The target was the HicB-like antitoxin of toxin-antitoxin system domain-containing protein from Cyanophyceae, possibly a single domain of it.

Target sequence: MNCQYSILIQWSNEDQKYIVSLPEFGPYAHTHGNSYEEALKNGQEVLELLIEDYQARNKPLPKPSNLKVTVEV

Starting nanobody, numbered sequentially along the chain: EVQLVESGGGLVQPGGSLRLSCAASGRTFAIYSMAWFRQAPGQEREFVAGIEALSGRTLYADSVRGRFTNSRDNSKNTLYLQMNSLRAEDTAVYYCAAISFSDNPLSTSEEDYDYWGQGTLVTVSS

Predicted structure:
């Protein structure tokens, strides 16, 4: 299933890691990584597990957020 | 859907040790925070130990800190509770519980957990 969910990667000085948030899935859905590349990979893996889990529980998937910035080509 | 099955309960003497297991079903085990609760006769169910999904952060009730070790093996979909230096007051039915990390952070409140095992009895007696 191709879902266009957001992955937000932010540096944490406290944890000395990149923190990954999945905002459509609520305020608690986090993972992390030691680089942008690792953080993205971990975030994608967690996202796949979340989608699978919601479907297994017959829980409605959240609606992907829309980008509000228009890009002209 | 997550299903939980405890095992390893039994009769043990004071000062002895026992290891409980909780086998979890489902590919998504890694994103579930897991906890042990217990209920002695005539008492309310109380939190014993927990492990937060992904972060691995642990939390212990004061009454078991230093004696009990909670651990998880994601490759085997299993949660463990190693209980050492057992006392008569540890006698209880022990329950495994789980909640998706997206629904709530790790909690000491039984109300926050959606999935429960059947319980396994631990009796500490001379």
């Amino acid at each position: 299933m191709n879902c266009q969910y957001s992955i937000l990667i932010q540096w944490s000085n406290e944890d000395q890691k990149y923190i990954v948030s999945l905002p459509e899935f609520g305020p608690y859905a986090h993972t992390h990584g030691n680089s942008y590349e690792e953080a993205l990979k971990n975030g994608q893996e967690v996202l796949e597990l979340l989608i699978e889990d919601y479907q297994a529980r017959n829980k409605p998937l959240p609606k992907p957020s829309n980008l509000k910035v228009t890009v002209e080509v | 859907e997550v299903q939980l099955v405890e095992s390893g309960g039994g009769l043990v003497q004071p000062g002895g040790s026992l290891r409980l297991s909780c086998a979890a079903s489902g590919r998504t085990f890694a994103i579930y925070s897991m906890a042990w609760f217990r209920q002695a006769p005539g008492q309310e169910r109380e939190f014993v130990a927990g492990i937060e999904a992904l972060s691995g952060r642990t939390l212990y009730a004061d009454s078991v800190r230093g004696r009990f070790t909670n651990s998880r093996d994601n490759s085997k979909n299993t949660l463990y509770l190693q209980m050492n230096s057992l006392r008569a007051e540890d006698t209880a039915v022990y329950y495994c519980a789980a909640i998706s990390f997206s629904d709530n952070p790790l909690s000491t409140s039984e109300e926050d957990y959606d999935y429960w095992g059947q319980g396994t009895l631990v009796t500490v007696s001379s």

Every structure and binding outcome here came from a computed prediction of the interface, and none was measured.

The short version for Tyr32Ile/Asn104Leu was that predicted binding was far worse than with the starting nanobody, which remained the baseline. The binder's Tyr32, in CDR1, had lain against target Asp53 and hydrogen-bonded to both Asp53 and Arg57, whereas Asn104 in CDR3 had only grazed target Tyr28. The mutant could not be placed reliably on the target. An isoleucine side chain cannot make hydrogen bonds, so I suspected position 32, although the two replacements were not separated.

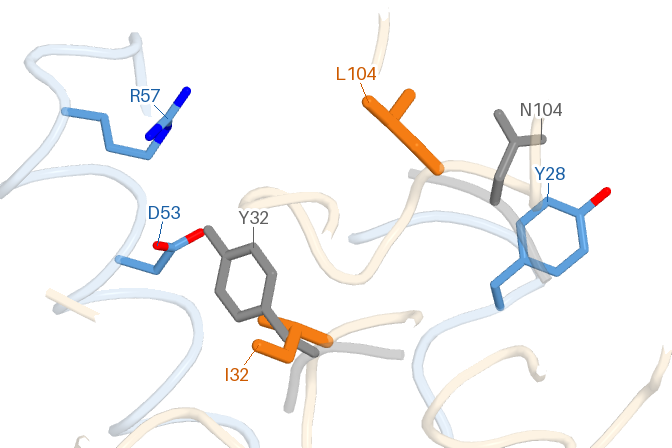
Tyr32Ile/Asn104Leu is shown with target Tyr28, Asp53 and Arg57, with old side chains in gray, new ones in orange and target residues in blue. The close-ups each come from a single predicted structure, whose polar contacts are dashed; the text goes by what most predictions agree on, which may be fewer bonds.

Set against the baseline, Tyr32Asp/Tyr115Ile lost by a wide margin in predicted binding. Tyr115, at the end of CDR3, had rested on target Arg57, so both replacements removed an aromatic ring from the same patch. An aspartate at 32 would also bring a negative charge toward target Asp53. Either could have mattered, but no dependable bound structure emerged to tell them apart.

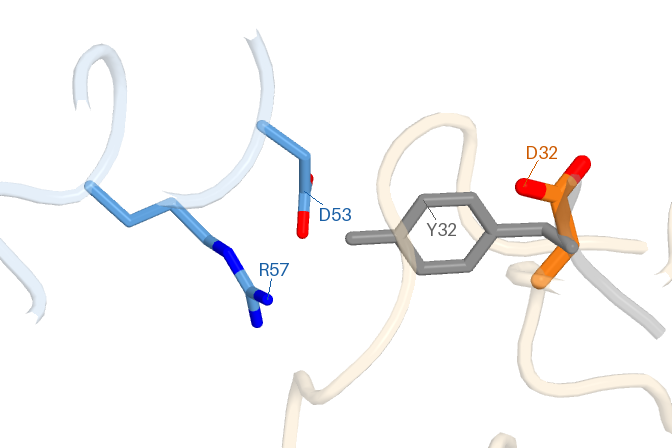
Tyr32Asp is shown beside target Asp53 and Arg57.

When the binder was altered by Ile31Lys alone, its predicted grip loosened drastically. Ile31 of CDR1 had sat against Leu49, Leu50 and Asp53 on a helical face of the target. Lysine might seem a reasonable partner for that aspartate, yet the model found no convincing way to bind. The likely reading was that the two leucines needed a nonpolar neighbor, and that covering them with a charged residue cost too much.

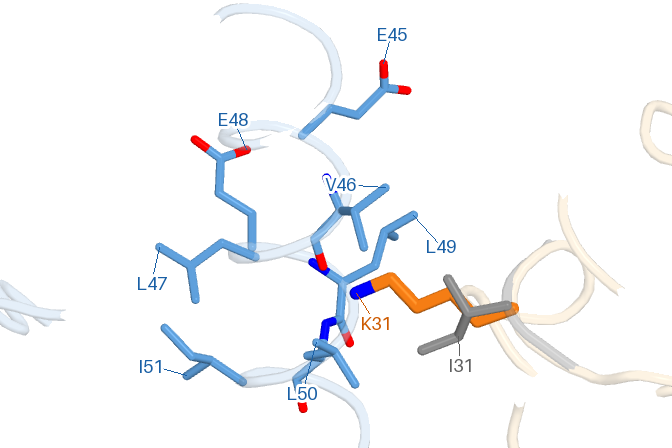
Ile31Lys, overlaid on the earlier design's pose, is shown with target residues Glu45 through Ile51.

The Leu54Ile mutant was predicted to be better able to bind, and it became the baseline. In CDR2, the binder's Leu54 had touched target Val46 on the helix, while the isoleucine instead met target Thr31 on a strand. Size and hydrophobicity were essentially unchanged, which pointed to shape. Moving the branch closer to the backbone may have given a better fit against the strand.

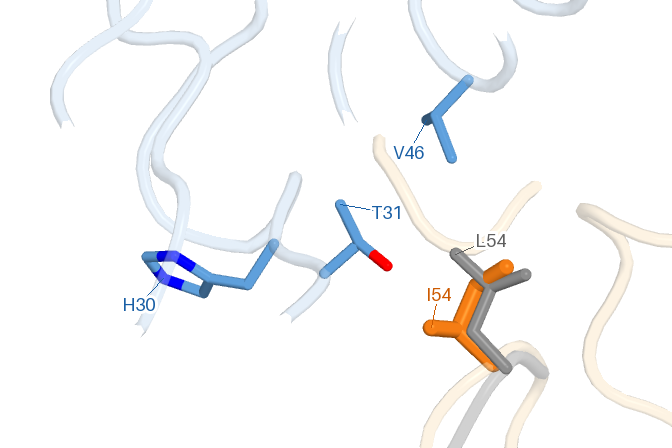
Leu54Ile is shown with target His30, Thr31 and Val46.

For Arg27Phe/Asp103Tyr/Pro105Ala, the computed verdict was strongly detrimental. The binder's Arg27 in CDR1 had lain along target Leu49 and Glu52, forming a salt bridge with the glutamate. In CDR3, Asp103 had paired with target Arg57 and Lys59, and Pro105 had leaned on target Tyr28. The mutant gave up charge pairing in both loops and had no credible bound arrangement. Aromatic rings were presumably poor substitutes for those charges, though no single replacement could be blamed.

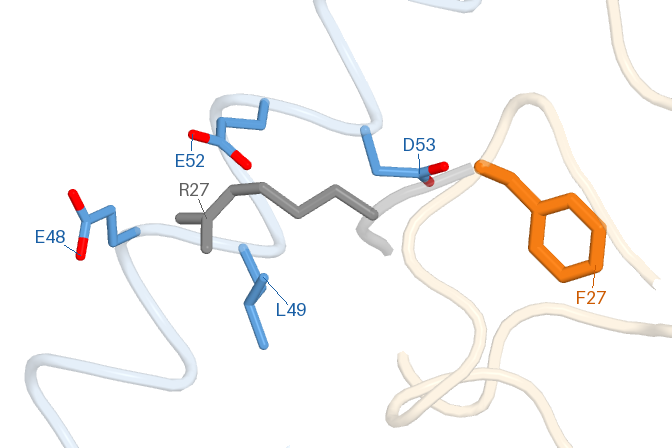
Arg27Phe, overlaid on the earlier design's pose, is shown with target Glu48, Leu49, Glu52 and Asp53.

The predicted consequence of Pro105Val was weakened binding. Valine lay against target Tyr28 just as proline had, so the contacts did not explain the loss. It did show that another small hydrophobic side chain was not automatically equivalent at this point in CDR3.

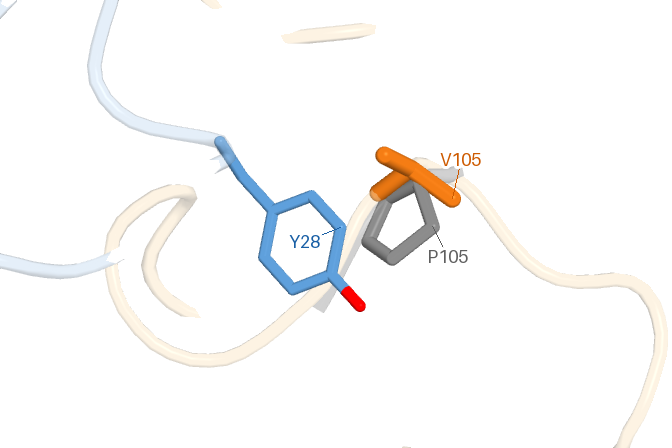
Pro105Val is shown next to target Tyr28.

In short, Ile31Val/Phe101Ile/Ser102Thr was predicted to bind worse than the baseline. The binder's Val31 kept the contacts with target Leu49, Leu50 and Asp53. Phe101 in CDR3 had spanned target Ala29, Val46 and Leu50, but the smaller isoleucine settled against target Tyr28 instead. Ser102 had only brushed its surroundings, whereas threonine packed against target Phe25, Leu50 and Tyr54, and the binder's Ile54 picked up target Val46. These new contacts evidently did not bring a net gain, and the cost could not be assigned to one replacement.

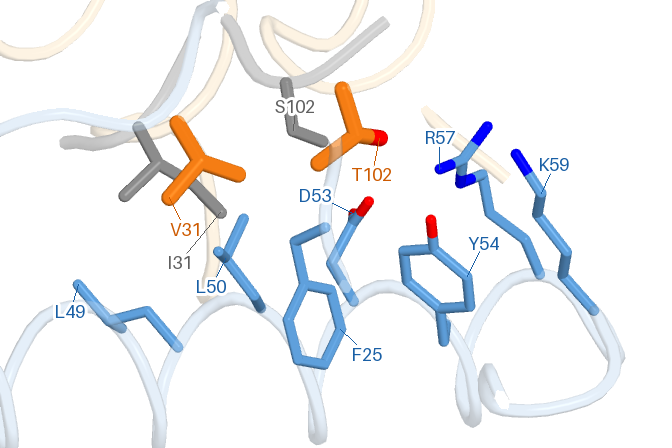
Ser102Thr and Ile31Val are shown with target Phe25, Leu49, Leu50, Asp53, Tyr54, Arg57 and Lys59.

Between Phe101His/Asp103Asn and the baseline, the predicted advantage lay heavily with the baseline. Both replacements roughly preserved shape while changing chemistry. Histidine offered a polar ring where phenylalanine had covered target Ala29, Val46 and Leu50, and neutral asparagine could not form the salt bridges to target Arg57 and Lys59. The mutant's position on the target was left uncertain, suggesting that shape alone was not enough at one or both sites.

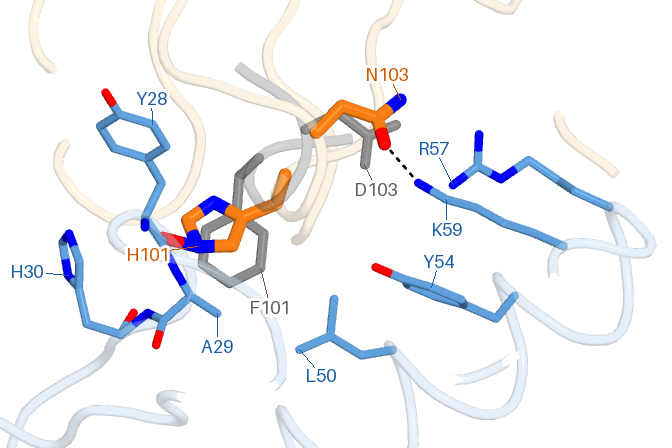
Phe101His/Asp103Asn is shown with target Tyr28, Ala29, His30, Leu50, Tyr54, Arg57 and Lys59.

With Phe101Glu/Ser102Lys, the binder's modelled hold on the target slackened severely. Phe101 had occupied a hydrophobic patch, and Ser102 had sat just within reach of target Phe25, Tyr28, Ala29, Leu50 and Tyr54. No trustworthy complex was obtained. Burying two charges in such largely nonpolar surroundings would be expensive, and the lysine might also have been repelled by target Arg57 and Lys59.

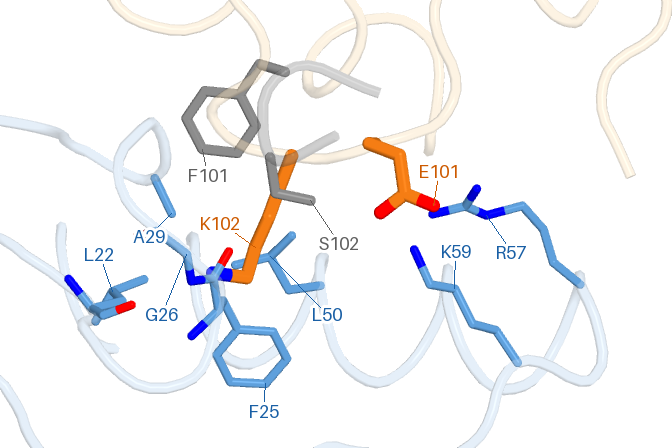
Phe101Glu/Ser102Lys, overlaid on the earlier design's pose, is shown with target Leu22, Phe25, Gly26, Ala29, Leu50, Arg57 and Lys59.

Thr28Met/Tyr32Asn/Ser102Leu was expected to leave the binder much less able to bind. The binder's Thr28 in CDR1 had fitted against target Leu49, Glu52 and Asp53, and both it and Tyr32 had hydrogen-bonded to that aspartate. Methionine lacks the hydroxyl, asparagine has less reach than tyrosine, and leucine needs more room than serine. With no well-defined complex to inspect, I could only infer that disturbing both partners of Asp53 contributed.

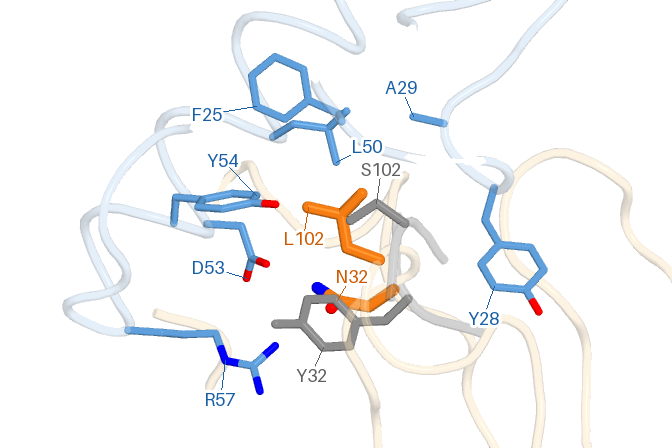
Ser102Leu and Tyr32Asn are shown with target Phe25, Tyr28, Ala29, Leu50, Asp53, Tyr54 and Arg57.

The prediction judged Ala30Ile/Ser55Gly/Phe101Ile detrimental. At binder position 30 in CDR1, isoleucine turned a glancing approach to target Leu49 into real packing. Neither serine nor glycine at 55 in CDR2 made a lasting contact. Ile101 kept target Ala29 but let go of Val46 and Leu50, while the binder's Ser102 came to rest on target Tyr54. Contacts were thus both gained and lost, and this mutant alone could not say which change was costly.

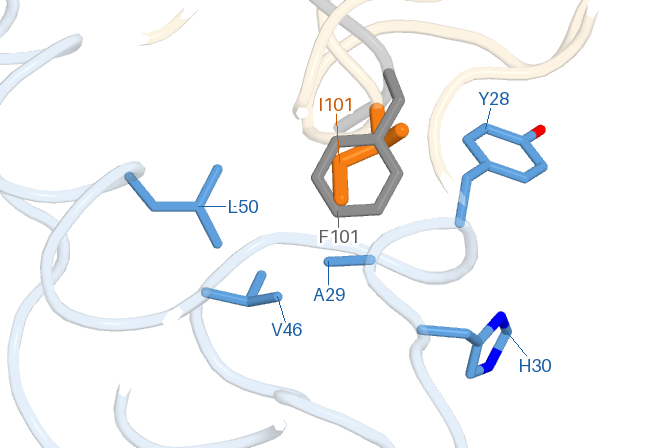
Phe101Ile is shown with target Tyr28, Ala29, His30, Val46 and Leu50.

Ser55Gly/Phe101Ile/Pro105Arg resulted in stronger predicted binding, and all three replacements passed into the baseline. The binder's Gly55 just reached target His32, Ile101 again touched Ala29, and Ser102 again met target Tyr54. Arg105 took over the contact with target Tyr28, where its long side chain and flat, charged tip could suit an aromatic ring. Further along CDR3, Asp114 gained a salt bridge and Tyr115 a hydrogen bond, both to target Arg57.

This mutant differed from the preceding one only in keeping Ala30 and carrying Arg105. The reversal therefore came from one or both of those positions, and it showed that losing the phenylalanine at 101 could be tolerated in the right setting.

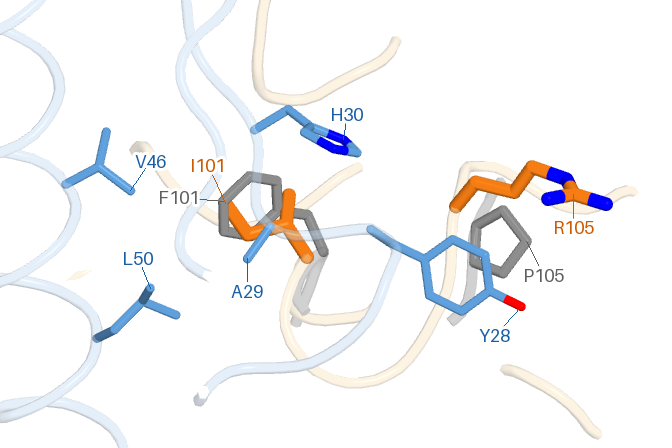
Phe101Ile and Pro105Arg are shown with target Tyr28, Ala29, His30, Val46 and Leu50.

The upshot for Ile101Trp/Tyr115Ile was much poorer predicted binding than the new baseline. Ile101 had packed against target Ala29, and Tyr115 had hydrogen-bonded to target Arg57. The mutant could not be positioned with any assurance. Since phenylalanine had fitted at 101, an aromatic ring as such was unlikely to be the trouble, but tryptophan may have been too large, and the loss of the tyrosine could have mattered just as much.

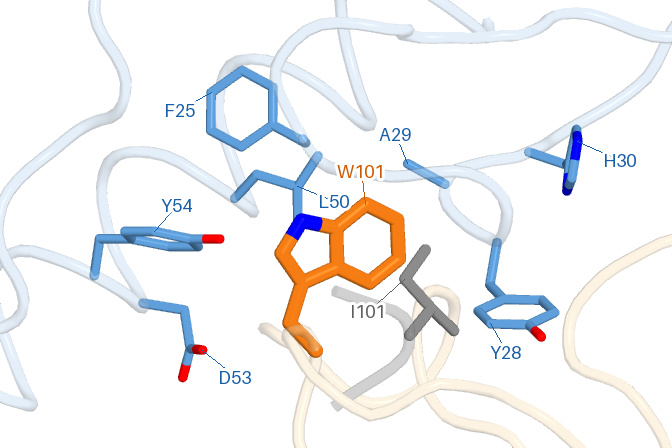
Ile101Trp is shown with target Phe25, Tyr28, Ala29, His30, Leu50, Asp53 and Tyr54.

Comparing Ile31Arg/Ser102Asn/Asp103Ser with the baseline, the prediction overwhelmingly favored the baseline. The binder's Ile31 had covered target Leu49 and Leu50, Ser102 had rested on target Tyr54, and Asp103 had bridged to Arg57 and Lys59. No stable picture of the complex resulted. Arginine at 31 probably posed the same problem as lysine had, here compounded by removal of the CDR3 aspartate.

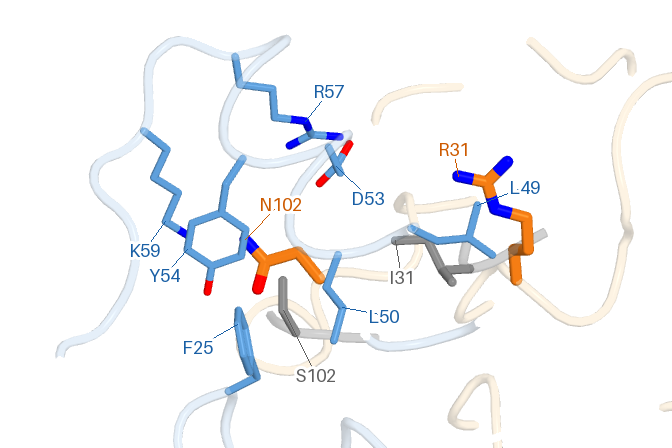
Ile31Arg and Ser102Asn are shown with target Phe25, Leu49, Leu50, Asp53, Tyr54, Arg57 and Lys59.

Altering the binder by Asp103Ser/Asn104Leu/Tyr115Phe greatly loosened its predicted grip. Asn104 had made only a marginal contact with target Tyr28, but the other replacements removed the carboxylate that paired with target Arg57 and Lys59 and the hydroxyl available to Arg57. Again the bound arrangement was unresolved. Every mutant lacking Asp103 had fared this way, which implicated its charge, although it was never replaced on its own.

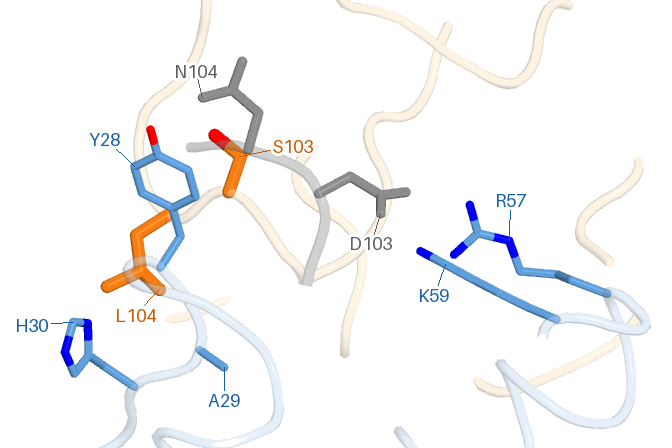
Asp103Ser and Asn104Leu, overlaid on the earlier design's pose, are shown with target Tyr28, Ala29, His30, Arg57 and Lys59.

Ser33Asn/Ile99Val was predicted to make the binder better able to bind, and both replacements were kept. Neither position 33 in CDR1 nor position 99 in CDR3 touched the target consistently, before or after. Target Arg57 nevertheless changed partners, gaining a hydrogen bond from the binder's Ser102 and losing the salt bridge from Asp114 and the hydrogen bond from Tyr115. The effect was presumably indirect, perhaps through the way the loops were supported, and the contacts alone did not account for it.

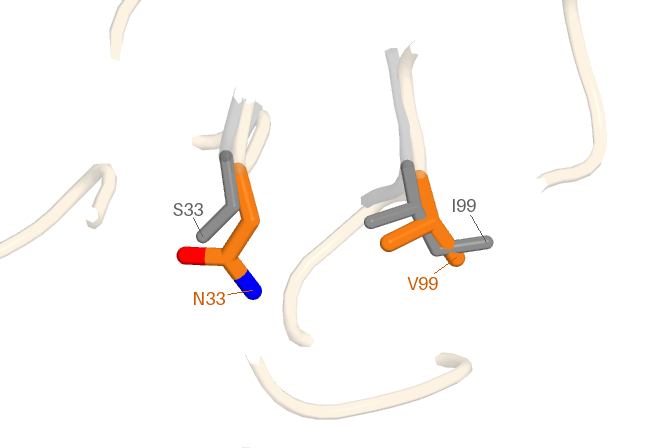
Ser33Asn/Ile99Val is shown with no target residue close enough to be drawn.

That mutant was the best design overall, predicted to bind far better than the starting nanobody and with a confidently modelled interface. It carried Ser33Asn/Leu54Ile/Ser55Gly/Ile99Val/Phe101Ile/Pro105Arg.

Final sequence: EVQLVESGGGLVQPGGSLRLSCAASGRTFAIYNMAWFRQAPGQEREFVAGIEAIGGRTLYADSVRGRFTNSRDNSKNTLYLQMNSLRAEDTAVYYCAAVSISDNRLSTSEEDYDYWGQGTLVTVSS

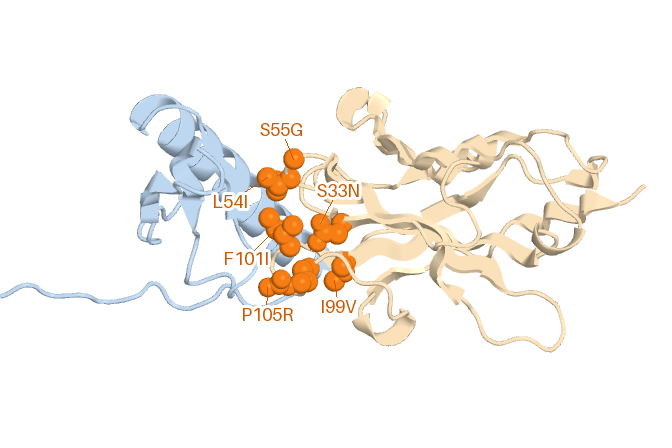
The whole final complex is shown with the target in pale blue, the binder in pale orange and the side chains that differ from the start as orange spheres.

Taken together, the predictions favored a binder that covered the target's hydrophobic helical face and matched the charges beside it. In CDR1, that meant a nonpolar residue at 31 over target Leu49 and Leu50, the hydroxyl-bearing Thr28 and Tyr32 for target Asp53, and a positive Arg27 for Glu52. In CDR2, isoleucine at 54, against target Thr31, was preferred to leucine.

In CDR3, the favored arrangement had a moderately sized hydrophobic residue at 101 against target Ala29, with Ile101 also making a backbone hydrogen bond there. A small serine at 102 fitted against target Phe25 and Tyr54 while hydrogen-bonding to Arg57. A negative Asp103 paired with Arg57 and Lys59, Arg105 lay on target Tyr28, and the ring of Tyr115 lay on Arg57. Outside the loops, the binder's Glu1 added a backbone hydrogen bond to target Ala56.

The clearest things to avoid, because they were tested singly, were lysine at binder position 31 and, less severely, valine in place of Pro105. On the weaker evidence of combined replacements, the predictions also disfavored polar or very bulky residues at 101, larger ones at 102, and the loss of Tyr32, Asp103 or Tyr115.